The target is a DUF4865 domain-containing protein from Pseudomonadota.

Target sequence: MLAMQYRFVLPADYDMDIIARRIADKGPLLDDFDGLILKAYLSSRRDTAHAPAAENSYAPFYLWQDSAAMFRFLSGPGFKALTQDLGWPIIQTWAVLDSWFAPDARSARYAACSLNPITPYSDLARLREPIPKTPDLLGWISGFEMVTWHQVKFTLWREATLANTGAADDRRWQVGHIAAPALARPGA

Starting minibinder sequence: SDEELDRELRRAMERQLREELEDVERLLGEGNFSVDELRVRAYQLVVQHKGAQGYRVSDDRLYRLFRRAFRKFARDELGIEDEDLF

A model of the two together, with the target as the first chain:
Amino acid sequence: MLAMQYRFVLPADYDMDIIARRIADKGPLLDDFDGLILKAYLSSRRDTAHAPAAENSYAPFYLWQDSAAMFRFLSGPGFKALTQDLGWPIIQTWAVLDSWFAPDARSARYAACSLNPITPYSDLARLREPIPKTPDLLGWISGFEMVTWHQVKFTLWREATLANTGAADDRRWQVGHIAAPALARPGA
Amino acid sequence: SDEELDRELRRAMERQLREELEDVERLLGEGNFSVDELRVRAYQLVVQHKGAQGYRVSDDRLYRLFRRAFRKFARDELGIEDEDLF
């Protein structure tokens, strides 16, 4: 499994309702994409009254079954249209160590991502330690990458206040849509 | 000084915008892109350049400097005035 995220930082005066409409229009189109486990359509807004972000951003987070599925998406029309609209992104990828999703993970409203340095010469087996489950934690993905040696921890939450990890490199977003073709639907 | 640093960052941004967006006039003339889409794409280049060079500037300062550089680029290279940009 591979995790993937790109982040578009949008101008401070950008109309973020454009991103909200993109998520609403494009989100359901991936609900049956072969080889996609989950895509979280994430945004952050500087103009939010109760918890303004430091930046306007659009930063979808993906969990792929394999690199072939990831490549079919990246070589497809959806990514082409995205880059024509927003530019050519830097893409972060991680080798996935583990993941877990609640049956109602599609109900997530908030996401958080932390990047933690992996100390050289440390016991790498400890990277597989699970994230403790709580009632408001709806899912998580843990992975690592070897260019800069970082572990990613991506979490999905029901409530915004529980998405705060307190780490200096933590990023937080609102979830506009969850496409999860490989996850069971409730009541199926 | 801070003013000298700001001028250096703006000039670097202007140079990068010219290098990365050379076909902009063609794309606008074909009706494929709006000025707002161009502004968004240009801002991604500046954000990525900041990260690659390790510049330590706040997001607010970066956007202020970008806005000046992009306004100059749009006027000088594309003939687009302020009232059509922002």

All structures and binding outcomes here come from computation, not from experiment.

Trial 1 makes the change p.Gln44Asn in the binder's helix 2, where Gln44 lies against target Phe8 and hydrogen-bonds to the backbone of target Val9. The variant is a poorer predicted binder than the starting design, which remains the parent, the best design so far. No reliable pose emerges. Asparagine is one methylene shorter, so its amide may reach the backbone less easily in this design.

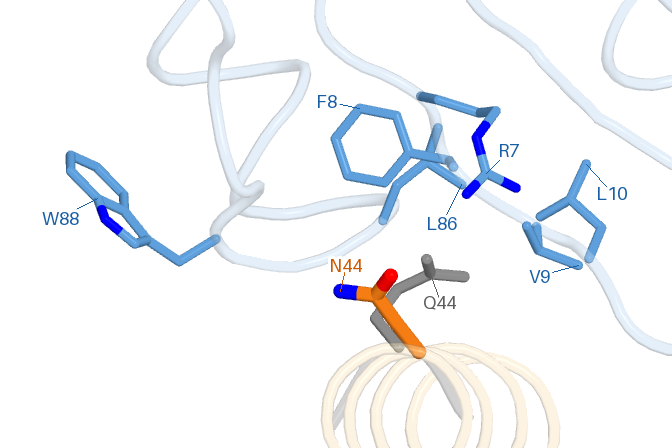
The p.Gln44Asn site, with the old side chain gray, the new one orange, and target residues including Phe8 and Val9 blue. Only one of the repeated predictions is pictured each time, with dashes for its possible hydrogen bonds; the description keeps to bonds found in a majority of the models.

Trial 2 combines p.Tyr43Phe/p.Phe86Asn. Binder Tyr43 rests on target Val9, Leu10 and Pro11, while the binder's terminal Phe86 only grazes target Asp13. Predicted affinity is lower, and the binder's placement is uncertain. Losing the tyrosine hydroxyl may matter, but the two changes cannot be separated.

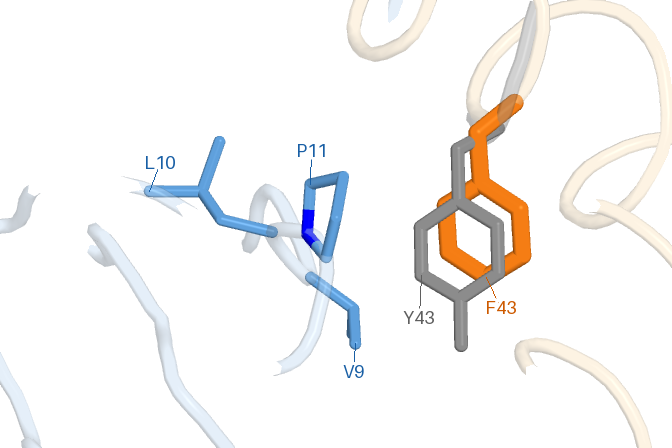
The p.Tyr43Phe change beside target Val9, Leu10 and Pro11, with the variant laid onto the parent's pose.

Trial 3 tests p.Leu28Phe in helix 1, where the leucine has no consistent contact with the target. The variant outperforms the parent in silico and replaces it. Phe28 now meets target Gln84, and binder Arg41 gains a hydrogen bond to the backbone of target Thr83. The larger ring probably spans a gap to this target helix.

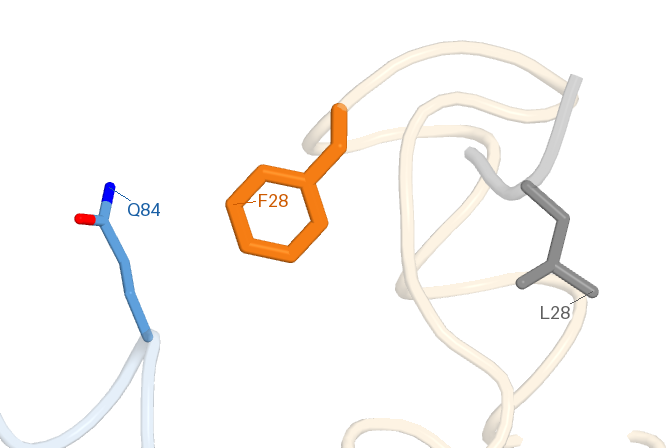
The p.Leu28Phe change beside target Gln84, with the old binder laid onto the new pose.

Trial 4 introduces p.Arg41Ala in helix 2. The arginine hydrogen-bonds to the backbone of target Thr83 and Gln84 and leans on target Gly87. The calculation disfavors the change and gives no dependable pose. Arginine can donate hydrogen bonds to carbonyls exposed at the end of a helix, a role that a methyl group cannot fill.

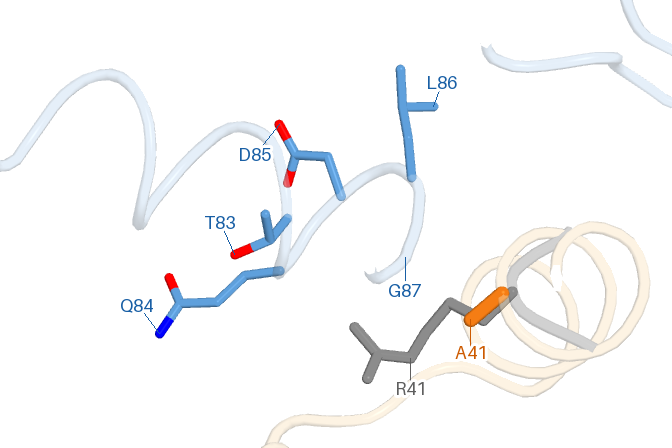
The p.Arg41Ala change, shown with target Thr83 through Gly87.

Trial 5, p.Arg39Leu, replaces a helix 2 residue that touches target Pro11 and forms a salt bridge with target Asp13. This variant is expected to be a much weaker binder. Its contacts cannot be assigned, but leucine presumably leaves the acidic target loop without its charged partner.

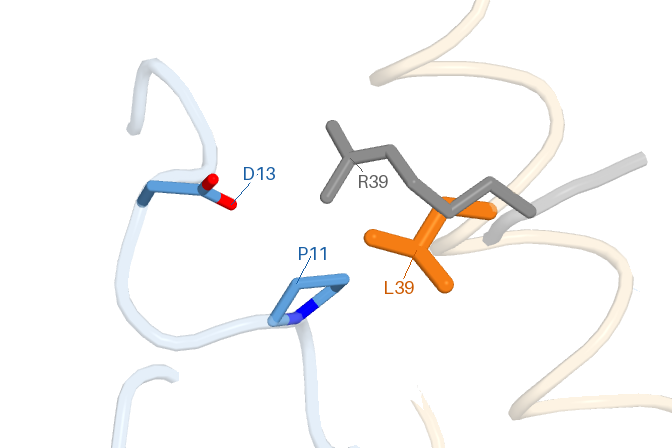
The p.Arg39Leu change near target Pro11 and Asp13, with the variant superimposed on the parent's pose.

Trial 6 makes p.Gln48Tyr farther along helix 2. The glutamine hydrogen-bonds to the backbone of target Trp88 and sits against target Ile90. Predicted affinity is far lower, with no trustworthy model of the complex. A rigid aromatic ring may fit poorly where a slender amide approaches the target's main chain.

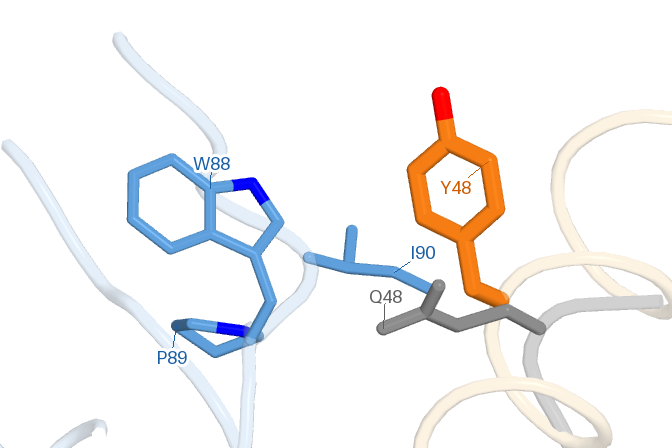
The p.Gln48Tyr change beside target Trp88, Pro89 and Ile90.

Trial 7 tries p.Arg41Met, again replacing the binder residue that contacts target Gly87 and the backbone of Thr83 and Gln84. The variant underperforms in silico, and its binding mode is unresolved. Methionine keeps much of arginine's length but donates no side-chain hydrogen bonds. Together with the alanine result, this suggests that the guanidinium group is what counts.

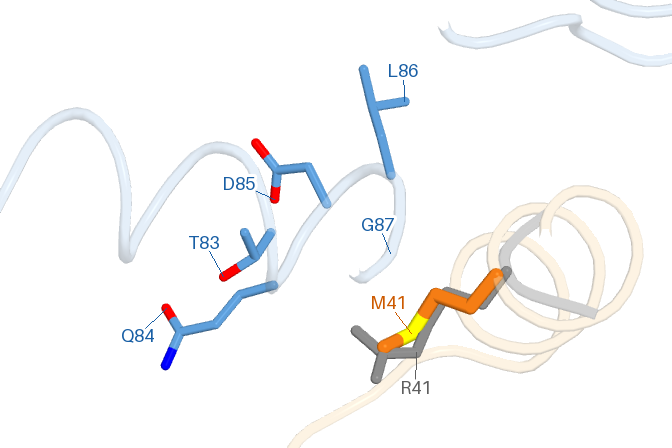
The p.Arg41Met change, shown with target Thr83 through Gly87.

Trial 8 pairs p.Tyr43Met/p.Val47Leu. These binder residues lie one helical turn apart and both touch target Val9, with Tyr43 also covering target Leu10 and Pro11. The result is a far poorer predicted binder with no settled pose. Exchanging a flat ring and a compact side chain for different shapes may spoil the fit against the target strand, though either change could be responsible.

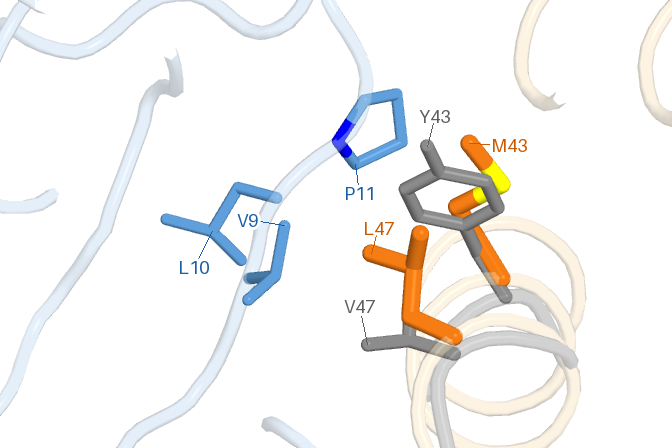
The p.Tyr43Met/p.Val47Leu changes near target Val9, Leu10 and Pro11, with the variant laid onto the parent's pose.

Trial 9 applies p.Gln44Asn to the parent carrying Phe28, in which Gln44 still contacts target Phe8 and the Val9 backbone. This time the calculation favors the change, and it is carried forward. Asn44 keeps both the packing and the hydrogen bond, so the contacts do not explain the gain. Only binder position 28 differs from trial 1, and Phe28 may seat the binder in a way that suits the shorter amide. A change's effect can depend on its background.

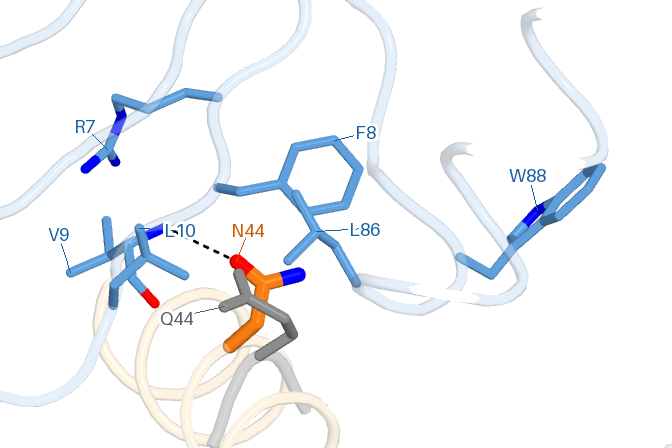
The p.Gln44Asn change among target residues including Phe8, Val9 and Trp88.

Trial 10 combines p.Arg39Asn/p.Asp60Glu. Binder Arg39 touches target Pro11 and pairs with target Asp13, while Asp60 in binder helix 3 forms a salt bridge with target Arg46. The variant underperforms by a wide margin in silico and cannot be placed with confidence. Loss of the positive charge at position 39 would agree with trial 5, but the longer acid at position 60 may also contribute.

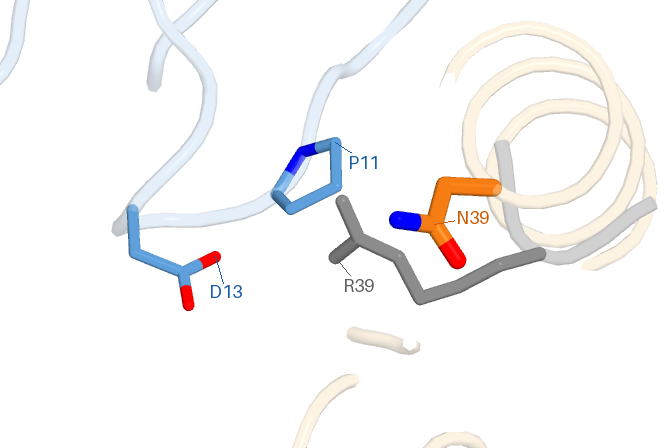
The p.Arg39Asn change beside target Pro11 and Asp13.

Trial 11 tests p.Asn44Met, replacing the amide that rests on target Phe8 and hydrogen-bonds to the Val9 backbone. Predicted affinity is much lower, and no clear pose results. The likely cause is that methionine adds bulk while offering the target strand no comparable hydrogen bond.

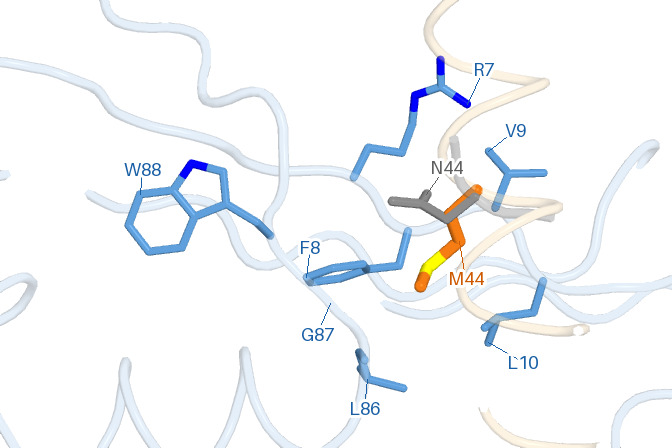
The p.Asn44Met change, shown with target Arg7 through Leu10 and Leu86 through Trp88.

Trial 12 makes p.Asn44Asp at the same contact with target Phe8 and Val9. The calculation strongly disfavors it, leaving the contacts undetermined. Aspartate has nearly the shape of asparagine, so size is an unlikely explanation. More probably, the site needs the amide's hydrogen-bond donor or tolerates a buried charge poorly.

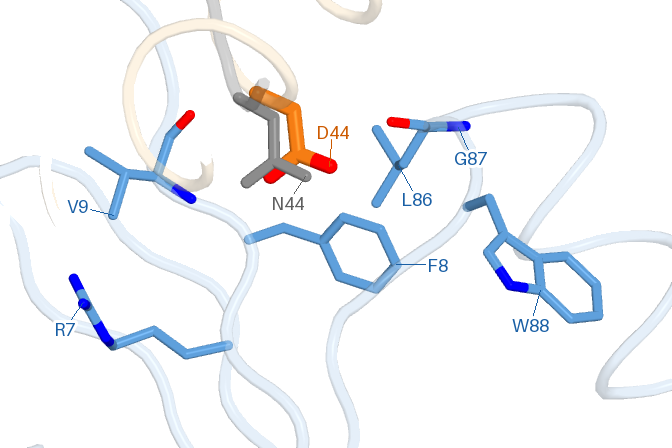
The p.Asn44Asp change near target Phe8, Val9 and Trp88, with the variant superimposed on the parent's pose.

Trial 13 applies p.Gln48Tyr to the parent carrying Asn44, where Gln48 still reaches target Ile90 and the Trp88 backbone. The variant is again expected to be a far weaker binder and lacks a credible pose. The same outcome in two backgrounds suggests that tyrosine itself is a poor match for this site.

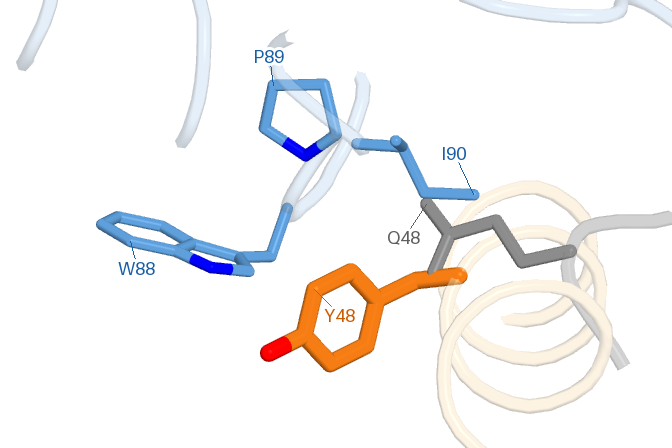
The p.Gln48Tyr change, shown with target Trp88, Pro89 and Ile90.

Trial 14 introduces p.Gly51Glu toward the end of helix 2, where the glycine makes no lasting target contact. Predicted affinity is far higher, and the variant becomes the parent. Glu51 forms salt bridges with target Arg7 and Arg171. These apparently outweigh both its closeness to the like charge of target Glu55 and the loss of the hydrogen bond from binder Gln48 to the target Trp88 backbone.

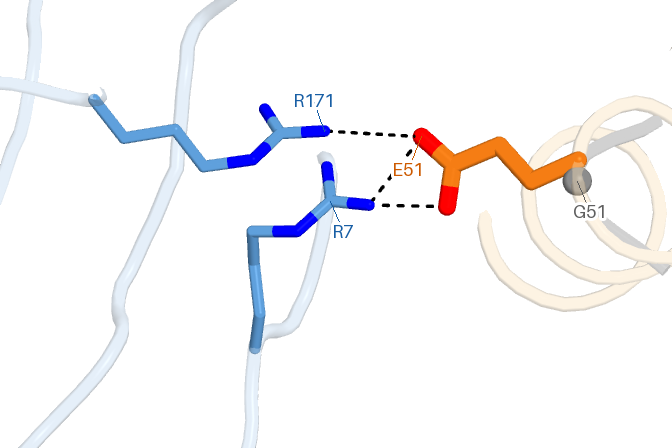
The p.Gly51Glu change beside target Arg7 and Arg171.

Trial 15 combines p.Glu37Leu/p.Leu45Ala in helix 2. In the parent, Glu37 has no stable target contact and Leu45 only brushes target Trp88. The variant is a better predicted binder, and both changes are kept. Leu37 lies against target Asp85, while Ala45 makes no regular contact. Glu37 sits near that aspartate in the starting design, so leucine may relieve repulsion as well as add packing, but neither change is tested alone.

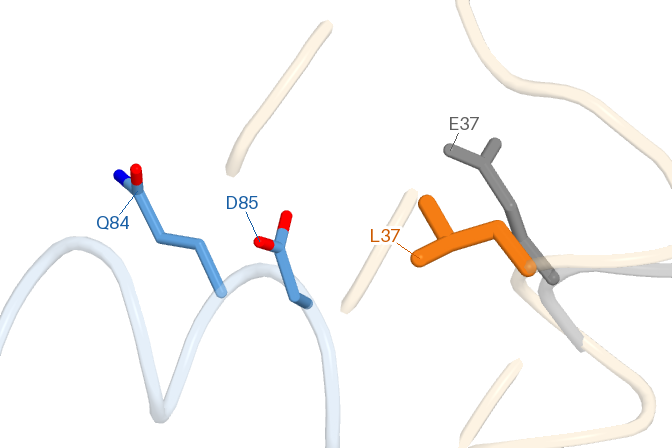
The p.Glu37Leu change beside target Gln84 and Asp85.

The best design overall is that of trial 15, which carries p.Leu28Phe/p.Glu37Leu/p.Gln44Asn/p.Leu45Ala/p.Gly51Glu. Its interface is modelled with confidence, and it is expected to be a much stronger binder than the starting design.

Final sequence: SDEELDRELRRAMERQLREELEDVERLFGEGNFSVDLLRVRAYNAVVQHKEAQGYRVSDDRLYRLFRRAFRKFARDELGIEDEDLF

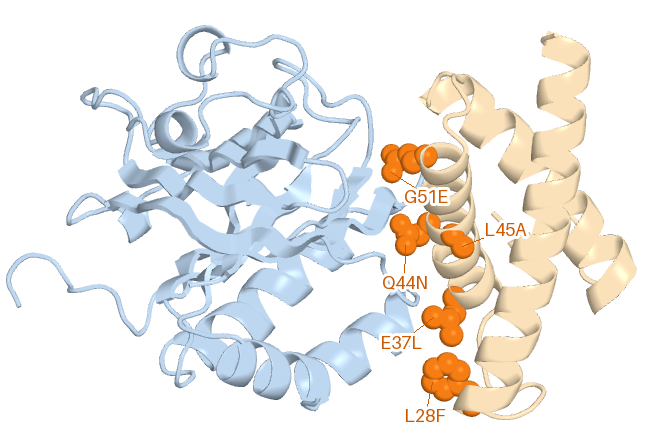
The whole final complex, with the target pale blue, the binder pale orange, and side chains that differ from the start as orange spheres.

The predictions favor a binder whose helix 2 lies along target Arg7 through Pro11 and also reaches target Thr83 through Ile90. Binder Val40, Tyr43 and Val47 supply the nonpolar packing around target Val9 and Pro11. Beside them, polar side chains hydrogen-bond to the target backbone: binder Arg41 to Thr83 and Gln84, binder Asn44 to Val9, and binder Gln48 to Ile90 in the final model. Position 44 appears to need an amide, with asparagine preferred over glutamine only once Phe28 is present.

Around this core, the calculations favor complementary charges: binder Glu51 with target Arg7 and Arg171, and binder Arg39 with target Asp13. Binder Asp60 pairs with target Arg46 and binder Tyr63 covers target Pro11 through Asp13, though neither is tested alone. Facing target Gln84 and Asp85, the favored binder residues are phenylalanine at 28 and, less certainly, leucine at 37.

The predictions argue against removing the binder's arginines at 39 and 41, placing methionine or aspartate at 44, placing tyrosine at 48, or swapping Tyr43 and Val47 together for methionine and leucine.